# Mutations at the interface between a minibinder and riboflavin kinase

A tyrosine on a helix of the target is the landmark of this binding site, contacted by both the first helix and a loop of the starting minibinder. Beside it lies a largely nonpolar surface bordered by charged residues. The target is riboflavin kinase from a candidate division Zixibacteria bacterium, and the binder has 68 residues. None of these binders has been made or assayed, so every structure and effect on binding is a prediction.

Target sequence: MEPFYLDQKPVSSSRIRSAIKDGDMEKANRMLNEPFTLPGTIVKGKGLGRDLGFPTINIRVDEGKLMPKPGVYAASCEIGENSYNGMMYIHPQPENCDLEVNLFDFEGTIYDKRAVVVPRKFTRESIKFDNYEDLKKRLALDEEEIKRYFEIE

Starting binder: QNKLSPEAEKILDARMMEYAEEVKLEQARKAGGAGAEEVLQAPIIFEDQFPIGEYFRIKNELLRLAAQ

Structure prediction before any mutation:
Amino acid sequence: MEPFYLDQKPVSSSRIRSAIKDGDMEKANRMLNEPFTLPGTIVKGKGLGRDLGFPTINIRVDEGKLMPKPGVYAASCEIGENSYNGMMYIHPQPENCDLEVNLFDFEGTIYDKRAVVVPRKFTRESIKFDNYEDLKKRLALDEEEIKRYFEIE
Amino acid sequence: QNKLSPEAEKILDARMMEYAEEVKLEQARKAGGAGAEEVLQAPIIFEDQFPIGEYFRIKNELLRLAAQ
Repeated sequence: MEPFYLDQKPVSSSRIRSAIKDGDMEKANRMLNEPFTLPGTIVKGKGLGRDLGFPTINIRVDEGKLMPKPGVYAASCEIGENSYNGMMYIHPQPENCDLEVNLFDFEGTIYDKRAVVVPRKFTRESIKFDNYEDLKKRLALDEEEIKRYFEIE
Repeated sequence: QNKLSPEAEKILDARMMEYAEEVKLEQARKAGGAGAEEVLQAPIIFEDQFPIGEYFRIKNELLRLAAQ
């Protein structure tokens, strides 16, 4: 079988893995010729989320999946027969879950225990904020950028 | 649809600071002894210790309530 080329170089598993580790999901998906997915189990979030009819889900990714670079991504998420656009955060130091997804335009309660996340575009690395106001300002910019991404795509 | 009133934004901010304090207290309890005091005195490093999802969860709840 002849090699597939991207950017004037043959595609290889090493190139695909490198793109994923760099968070370049657009490049990785082109080389795979299909979306890279992160299947996992929906788990209870930390702290105060007791009655969790909320648009943010916490996911522990199945063992053996290569995790993209920690940070903020535009992503879609499949739960049951439904698909949602959202904002994903991949934790740099995961404890309870590997990633969180804030689902856009979601209402109701999630009863399913399984989700498939499709990272679409890396928007930024994790940032250590030493005050809440800087975090809040940045999250507002992130949300606007990601919503704009889905309006164009 | 994604704008909170000034009053709702104050509620969001207060809830986030309350959450951050609860997380810090839990970390201090787990550390125990002299380690607890070190945790209580340390600044909060947002994003690492403060889940992004909790911010959006609370914001979206407030937006939903305002739409009713």

Each design is compared with the reference, the best design up to that point. Residues numbered above 68 belong to the target, and lower numbers denote the binder unless marked otherwise.

## Design 1: Ile52→Phe

Ile52, in the binder's third helix, packs against Tyr89 and Leu139. Replacing it with phenylalanine is predicted to be neutral, and the starting design remains the reference. The larger ring also reaches Met87, but Arg57 loses contact with target Phe54, which may offset the gain.

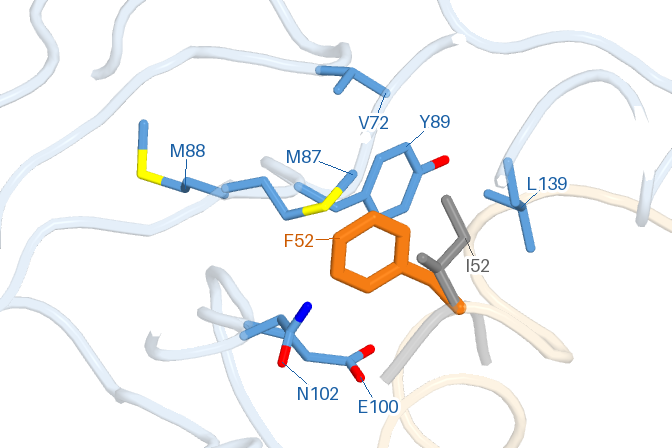
Ile52→Phe near target Met87, Tyr89 and Leu139, with the old side chain gray, the new one orange and target residues blue. Only one of the repeated predictions is pictured each time, with dashes for its possible hydrogen bonds; some don't hold up in repeat predictions, and the text doesn't count them.

## Design 2: Glu47→Phe, Glu54→Phe, Tyr55→Val, Phe56→Leu

Loop residue Glu47 forms a salt bridge with Arg124 and hydrogen-bonds to the Ile127 backbone. In helix 3, Glu54 grazes target Leu48, while Tyr55 and Phe56 both rest on Leu139. The combination is predicted to be strongly deleterious. No reliable binding pose emerges, perhaps because a charged anchor disappears while two aromatic side chains shrink.

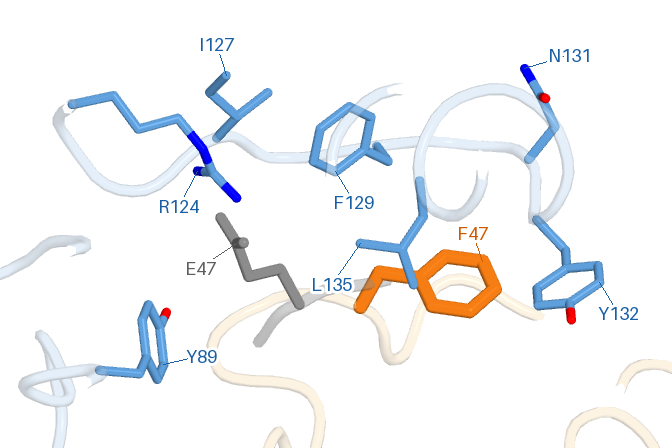
Glu47→Phe, overlaid on the reference pose, near target Tyr89, Arg124 and Ile127.

## Design 3: Phe46→Glu

Phe46, in the same loop, lies against Phe129, Asn131, Tyr132 and Leu135, and its backbone hydrogen-bonds to that of Phe129. The predicted effect of glutamate here is neutral. Glu46 takes over the Lys128 salt bridge from Asp48, and Ile45 inherits the backbone bond. The loop appears to compensate by rearranging.

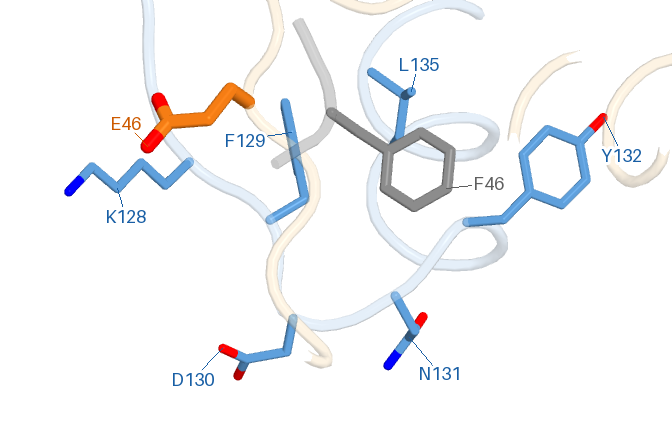
Phe46→Glu near target Lys128, Phe129, Tyr132 and Leu135.

## Design 4: Asp13→Leu, Phe46→Trp, Asp48→Gln

Asp13, in helix 1, hydrogen-bonds to Tyr132 and pairs with Lys136, but sits close to the like charge of Glu133. Asp48 pairs with Lys128, and Phe46 covers the Phe129 patch. Together, these mutations are predicted to be neutral. Tryptophan reproduces the phenylalanine's contacts, while Leu13 and Gln48 keep only packing, so the lost salt bridges seem dispensable here.

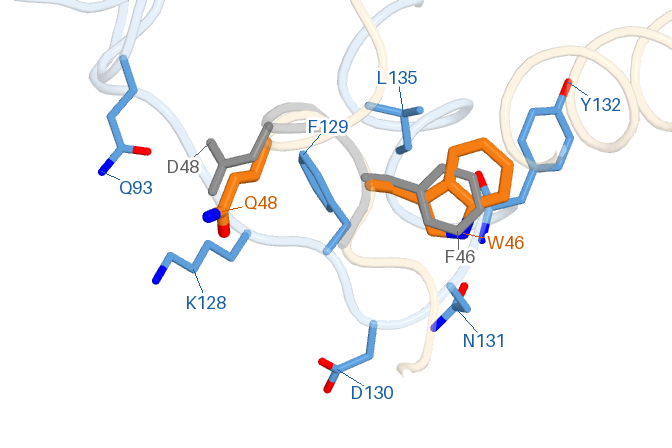
Phe46→Trp and Asp48→Gln near target Lys128, Phe129 and Tyr132.

## Design 5: Leu12→Tyr, Glu47→Leu, Ile52→Met

Leu12, in helix 1, only brushes Tyr132, whereas Glu47 binds Arg124 and Ile52 contacts Tyr89 and Leu139. A strongly deleterious effect is predicted. The model cannot place this binder with confidence. Leucine cannot replace the polar bonds of Glu47, a plausible cause, although the other mutations may contribute.

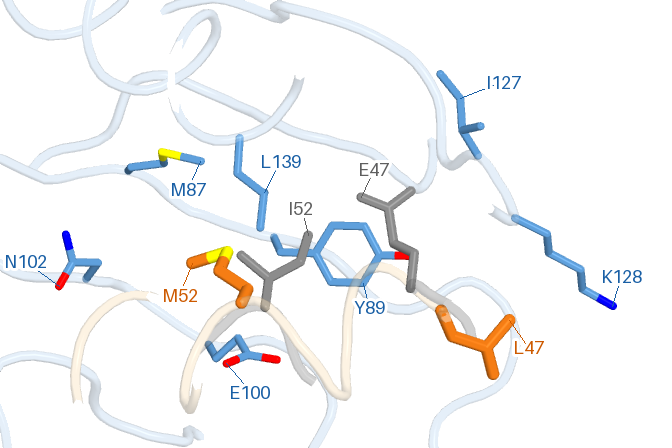
Ile52→Met and Glu47→Leu near target Tyr89, Ile127 and Leu139.

## Design 6: Leu12→Lys, Ile45→Leu, Phe50→Tyr

Leu12 lies at the edge of Tyr132, loop residue Ile45 leans on Lys128, and Phe50 in helix 3 touches Leu135. This set is predicted to be strongly deleterious, and yields no dependable pose. Two of the mutations are chemically conservative, and the original contacts do not explain so large a loss.

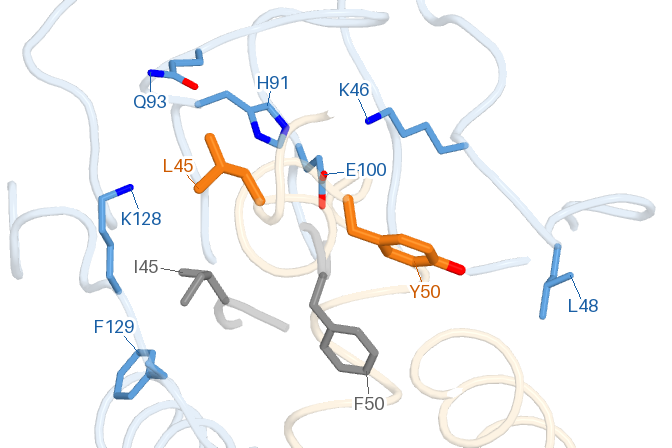
Phe50→Tyr and Ile45→Leu, overlaid on the reference pose, near target His91, Lys128 and Phe129.

## Design 7: Tyr19→Leu, Glu22→Asp, Arg57→Thr

Tyr19 and Glu22, in helix 1, touch target Gly47 and target Leu48, respectively, and Arg57 in helix 3 lies on target Phe54. Shortening all three is predicted to be neutral. Leu19 and Asp22 disengage and Asn60 loses its bond to Asn102, while Thr57 hydrogen-bonds to target Thr56 and Lys30 pairs with Glu95. These peripheral contacts appear interchangeable.

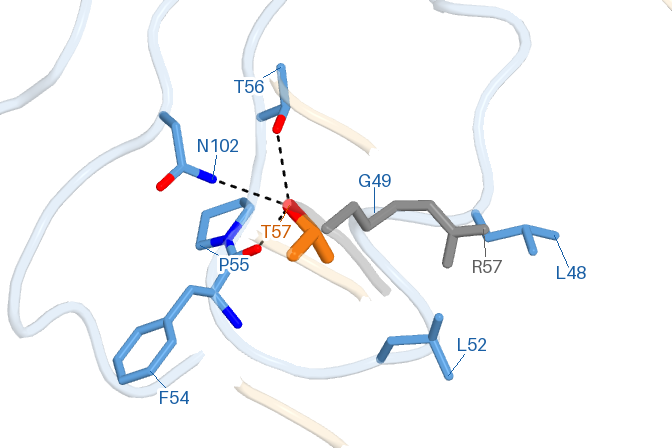
Arg57→Thr near target Phe54, Pro55 and Thr56.

## Design 8: Phe56→Asn

From helix 3, Phe56 spans Met87, Asn102, Leu139 and Glu143. Asparagine in its place is predicted to be deleterious. Only the Asn102 contact survives, and the small polar amide probably leaves the nonpolar surface of Met87 and Leu139 uncovered.

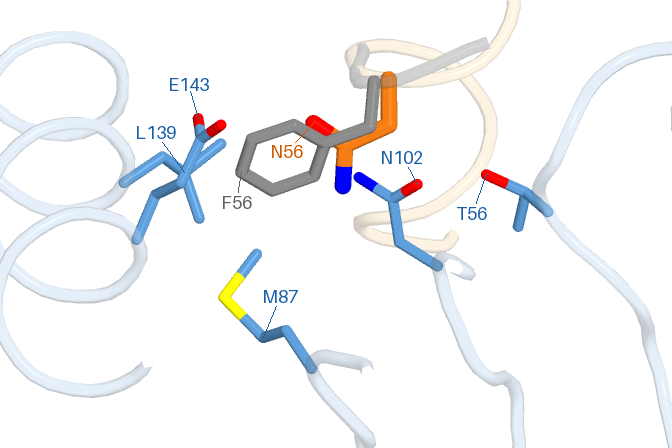
Phe56→Asn near target Met87, Asn102, Leu139 and Glu143.

## Design 9: Ile44→Met, Phe46→Asp, Glu47→Lys

Along the loop, Ile44 skims Phe129 and Asp130, Phe46 packs between Phe129 and Leu135, and Glu47 pairs with Arg124. The triple mutation is predicted to be strongly deleterious, with no well-defined complex. Since an acid was tolerated at position 46 in design 3, the positive charge introduced near Arg124 is the likelier cause, though it is not isolated.

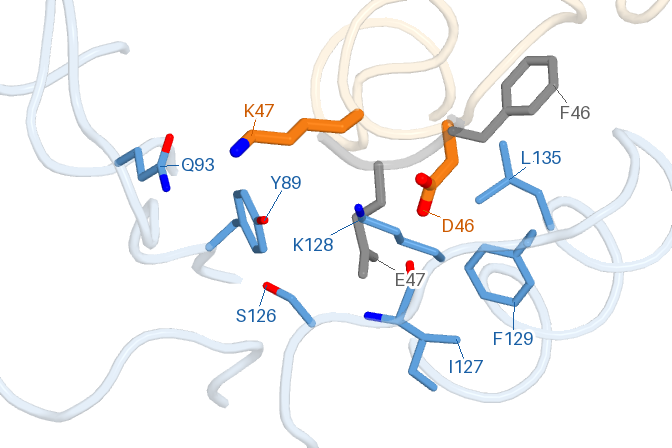
Glu47→Lys and Phe46→Asp near target Tyr89, Lys128 and Phe129.

## Design 10: Gln1→Ser, Lys30→Arg, Glu47→Asp, Ile52→Phe

Neither Gln1 at the N-terminus nor Lys30 in helix 1 has a stable target contact. Glu47 engages Arg124, Tyr89 and Phe129, and Ile52 touches Tyr89 and Leu139. The combination is predicted to be beneficial and becomes the reference.

Asp47 now lies against Lys128, while Asp48 trades its Lys128 salt bridge for one with Arg124. The Gln49 backbone gains a hydrogen bond to Tyr89, and Phe52 again reaches Met87. Phe52 alone was neutral, so the rearranged acids may matter, but no single mutation can be credited.

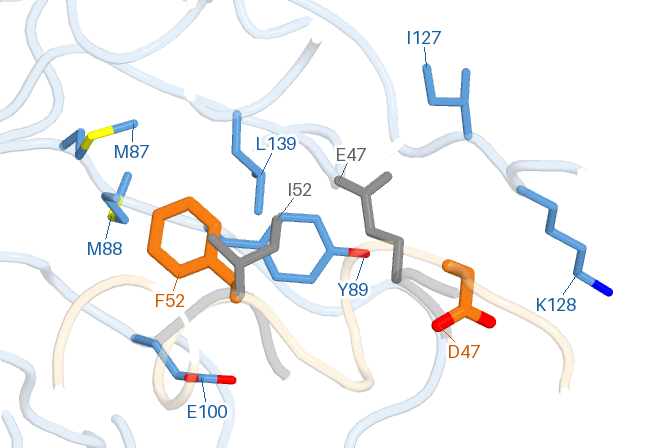
Ile52→Phe and Glu47→Asp near target Met87, Tyr89, Lys128 and Leu139.

## Design 11: Phe56→Pro

Phe56 still sits against Met87, Asn102 and Leu139. Proline here is predicted to be strongly deleterious, leaving the binder without a credible pose. Besides removing the ring, proline lacks the backbone amide hydrogen that a helix needs and probably distorts helix 3.

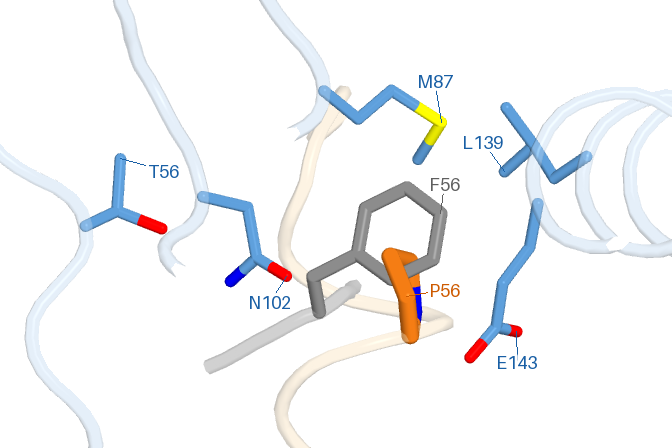
Phe56→Pro near target Met87, Asn102 and Leu139.

## Design 12: Leu12→Ala, Gln49→Glu, Phe50→Leu, Asn60→His

Leu12 grazes Tyr132, and Phe50 now has no stable target contact. Elsewhere in helix 3, Gln49 packs against Tyr89, His91 and Gln93, and Asn60 touches target Pro55 and hydrogen-bonds to Asn102. The predicted effect is strongly deleterious.

Glu49 makes new hydrogen bonds to Tyr89, His91 and target Lys46 but leaves Gln93, and His60 loses the Asn102 bond. The contacts do not account for the size of the loss. The smaller residues at 12 and 50 might weaken the binder's own packing.

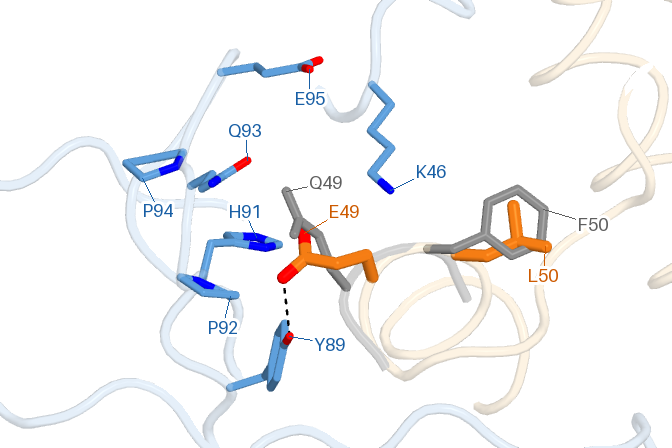
Gln49→Glu and Phe50→Leu near target Lys46, Tyr89, His91 and Gln93.

## Design 13: Met16→Glu, Phe52→Asp, Tyr55→Arg

Met16, in helix 1, packs on Tyr132; Phe52 covers Met87, Tyr89 and Leu139; and Tyr55 lies along Lys136 and Leu139. Making all three charged is predicted to be strongly deleterious. No convincing pose remains, probably because burying charges against nonpolar surface is costly. Asp52 would also approach Glu100, and Arg55 would approach Lys136.

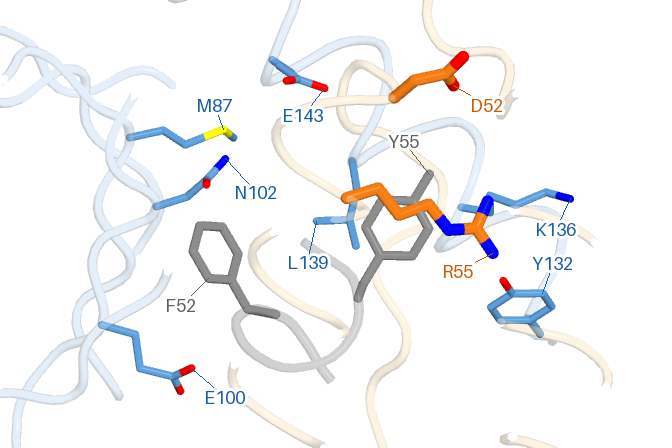
Phe52→Asp and Tyr55→Arg, overlaid on the reference pose, near target Met87, Glu100, Lys136 and Leu139.

## Design 14: Gly53→Asn

Gly53, in helix 3, hydrogen-bonds to Glu100 through its backbone. Asparagine is predicted to be deleterious. That bond persists, and the new side chain packs on Glu100 and target Thr56 and bonds to the backbone of target Ile57. These additions evidently do not pay, perhaps because the helix passes too close to the target's strands to accommodate the side chain comfortably.

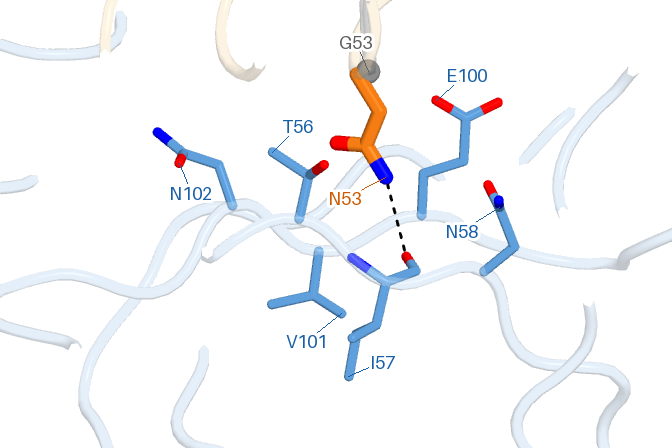
Gly53→Asn near target Thr56, Ile57 and Glu100.

## Design 15: Pro51→Ala, Phe52→Tyr, Tyr55→Phe

In helix 3, Pro51 touches Leu135, Phe52 contacts Met87, Tyr89 and Leu139, and Tyr55 rests on Lys136 and Leu139. These mutations are predicted to be beneficial, and all three pass into the new reference. Ala51 extends to Leu139, Tyr52 exchanges Leu139 for Met88 and Glu100, and Phe55 adds Tyr132. Removing the proline may let the helix settle more closely, although the contributions cannot be separated.

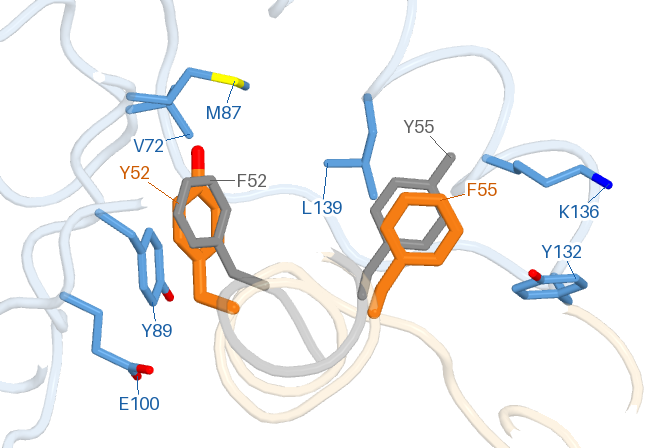
Phe52→Tyr and Tyr55→Phe near target Met87, Tyr89, Glu100, Tyr132 and Leu139.

## Design 16: Asp13→Glu, Met17→Phe, Phe56→Leu, Glu61→Lys

Asp13 and Met17 meet Tyr132 from helix 1, with Asp13 also bridging to Lys136. In helix 3, Phe56 covers Met87, Asn102 and Leu139, and Glu61 touches target Phe54. The result is predicted to be neutral, so the reference stands.

Glu13 and Phe17 keep the Tyr132 packing, though the polar bonds at 13 are lost, and Lys61 merely grazes target Asp51. Leu56 retains the phenylalanine's partners, suggesting that this position needs hydrophobic bulk more than aromaticity.

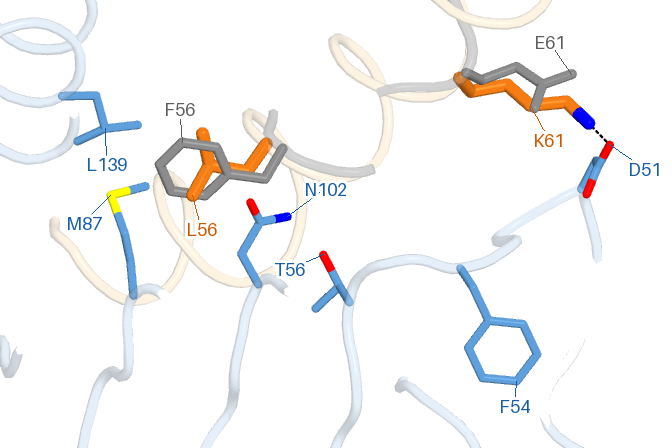
Phe56→Leu and Glu61→Lys near target Asp51, Phe54, Met87 and Leu139.

## Design 17: Glu9→Trp, Asp13→Phe, Arg30→Gln, Ile44→Leu

Glu9 and Asp13 both form salt bridges from helix 1 to Lys136. Arg30 has no persistent partner, and Ile44 skims Asp130. The four mutations are predicted to be neutral and are not retained. Trp9 packs on Lys136 and Phe13 on Tyr132, so at this edge nonpolar contact may substitute for charge pairing.

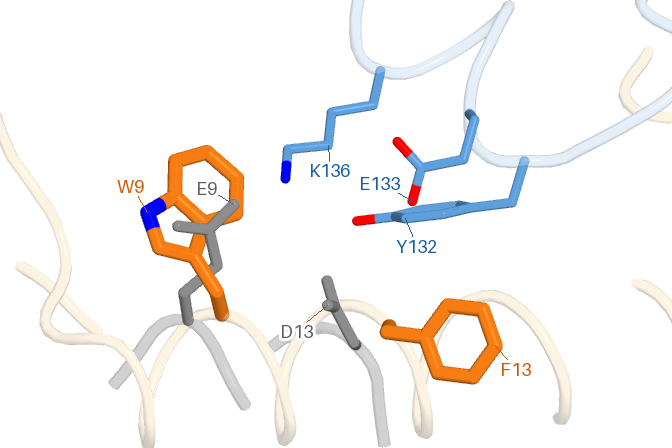
Asp13→Phe and Glu9→Trp near target Tyr132, Glu133 and Lys136.

## Design 18: Leu12→Phe, Tyr52→Phe, Phe55→Tyr

Leu12 brushes Tyr132, Tyr52 contacts Met87, Met88, Tyr89 and Glu100, and Phe55 touches Tyr132, Lys136 and Leu139. A beneficial effect is predicted, and this design becomes the reference.

Phe12 still only grazes Tyr132, Phe52 adds Asn102, and Tyr55 gives up Tyr132. New backbone hydrogen bonds link Asp48 to Ile127, and Gln49 to Tyr89 and target Lys46, possibly seating the helix more firmly. Because positions 52 and 55 have reverted, the advance over design 10 rests on Ala51 and Phe12.

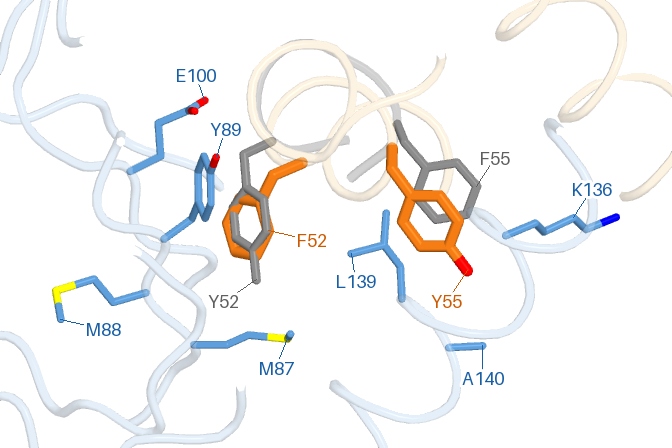
Tyr52→Phe and Phe55→Tyr near target Met87, Tyr89, Lys136 and Leu139.

## Design 19: Ala51→Phe

Ala51, early in helix 3, now touches only Leu135. Phenylalanine is predicted to be beneficial and is carried forward. Its partner is unchanged, but the ring probably covers more of the leucine. Elsewhere, Phe46 gains packing on Phe129, Asp48 on Ile127, and Arg30 pairs with Glu95, while Phe52 leaves Met88 and Gln49 loses its bond to target Lys46.

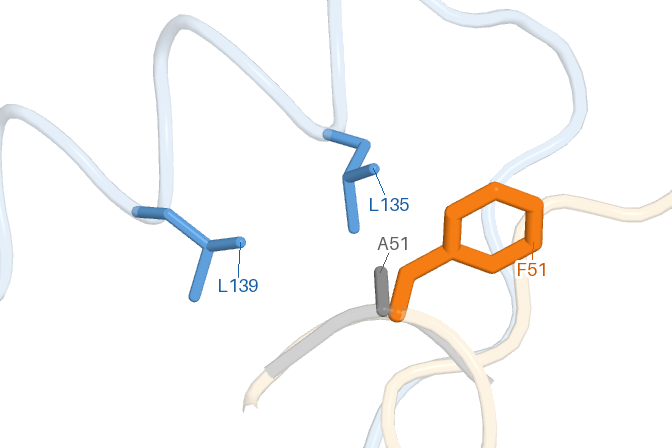
Ala51→Phe near target Leu135 and Leu139.

## The resulting complex

Design 19 is the best overall, with a confidently modelled interface and a large predicted improvement over the start. It carries Gln1→Ser, Leu12→Phe, Lys30→Arg, Glu47→Asp, Pro51→Phe and Ile52→Phe.

Final binder: SNKLSPEAEKIFDARMMEYAEEVKLEQARRAGGAGAEEVLQAPIIFDDQFFFGEYFRIKNELLRLAAQ

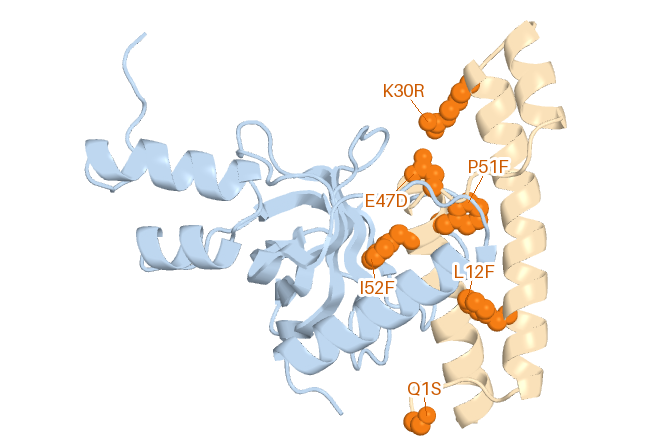
The final complex, with the target pale blue, the binder pale orange and side chains that differ from the start as orange spheres.

## What the target asks of a binder

The predictions favor a hydrophobic face on helix 3 covering Met87, Tyr89, Leu135 and Leu139. Phenylalanine is preferred to alanine at 51, the best designs have phenylalanine or tyrosine at 52 and 55, and position 56 needs a bulky nonpolar residue such as phenylalanine or leucine. Glycine is favored at 53, where the helix passes Glu100.

Just before this face, the predictions favor acids at 47 and 48, facing Lys128 and Arg124, with backbone hydrogen bonds to Phe129, Ile127 and Tyr89. Phe46 packs well but is replaceable, as are the helix 1 salt bridges to Lys136.

The changes to avoid are asparagine at 53 or 56, proline at 56, and charges on the hydrophobic face. Removing the acid at 47 or replacing Phe50 always accompanied large predicted losses, although only in combination with other mutations.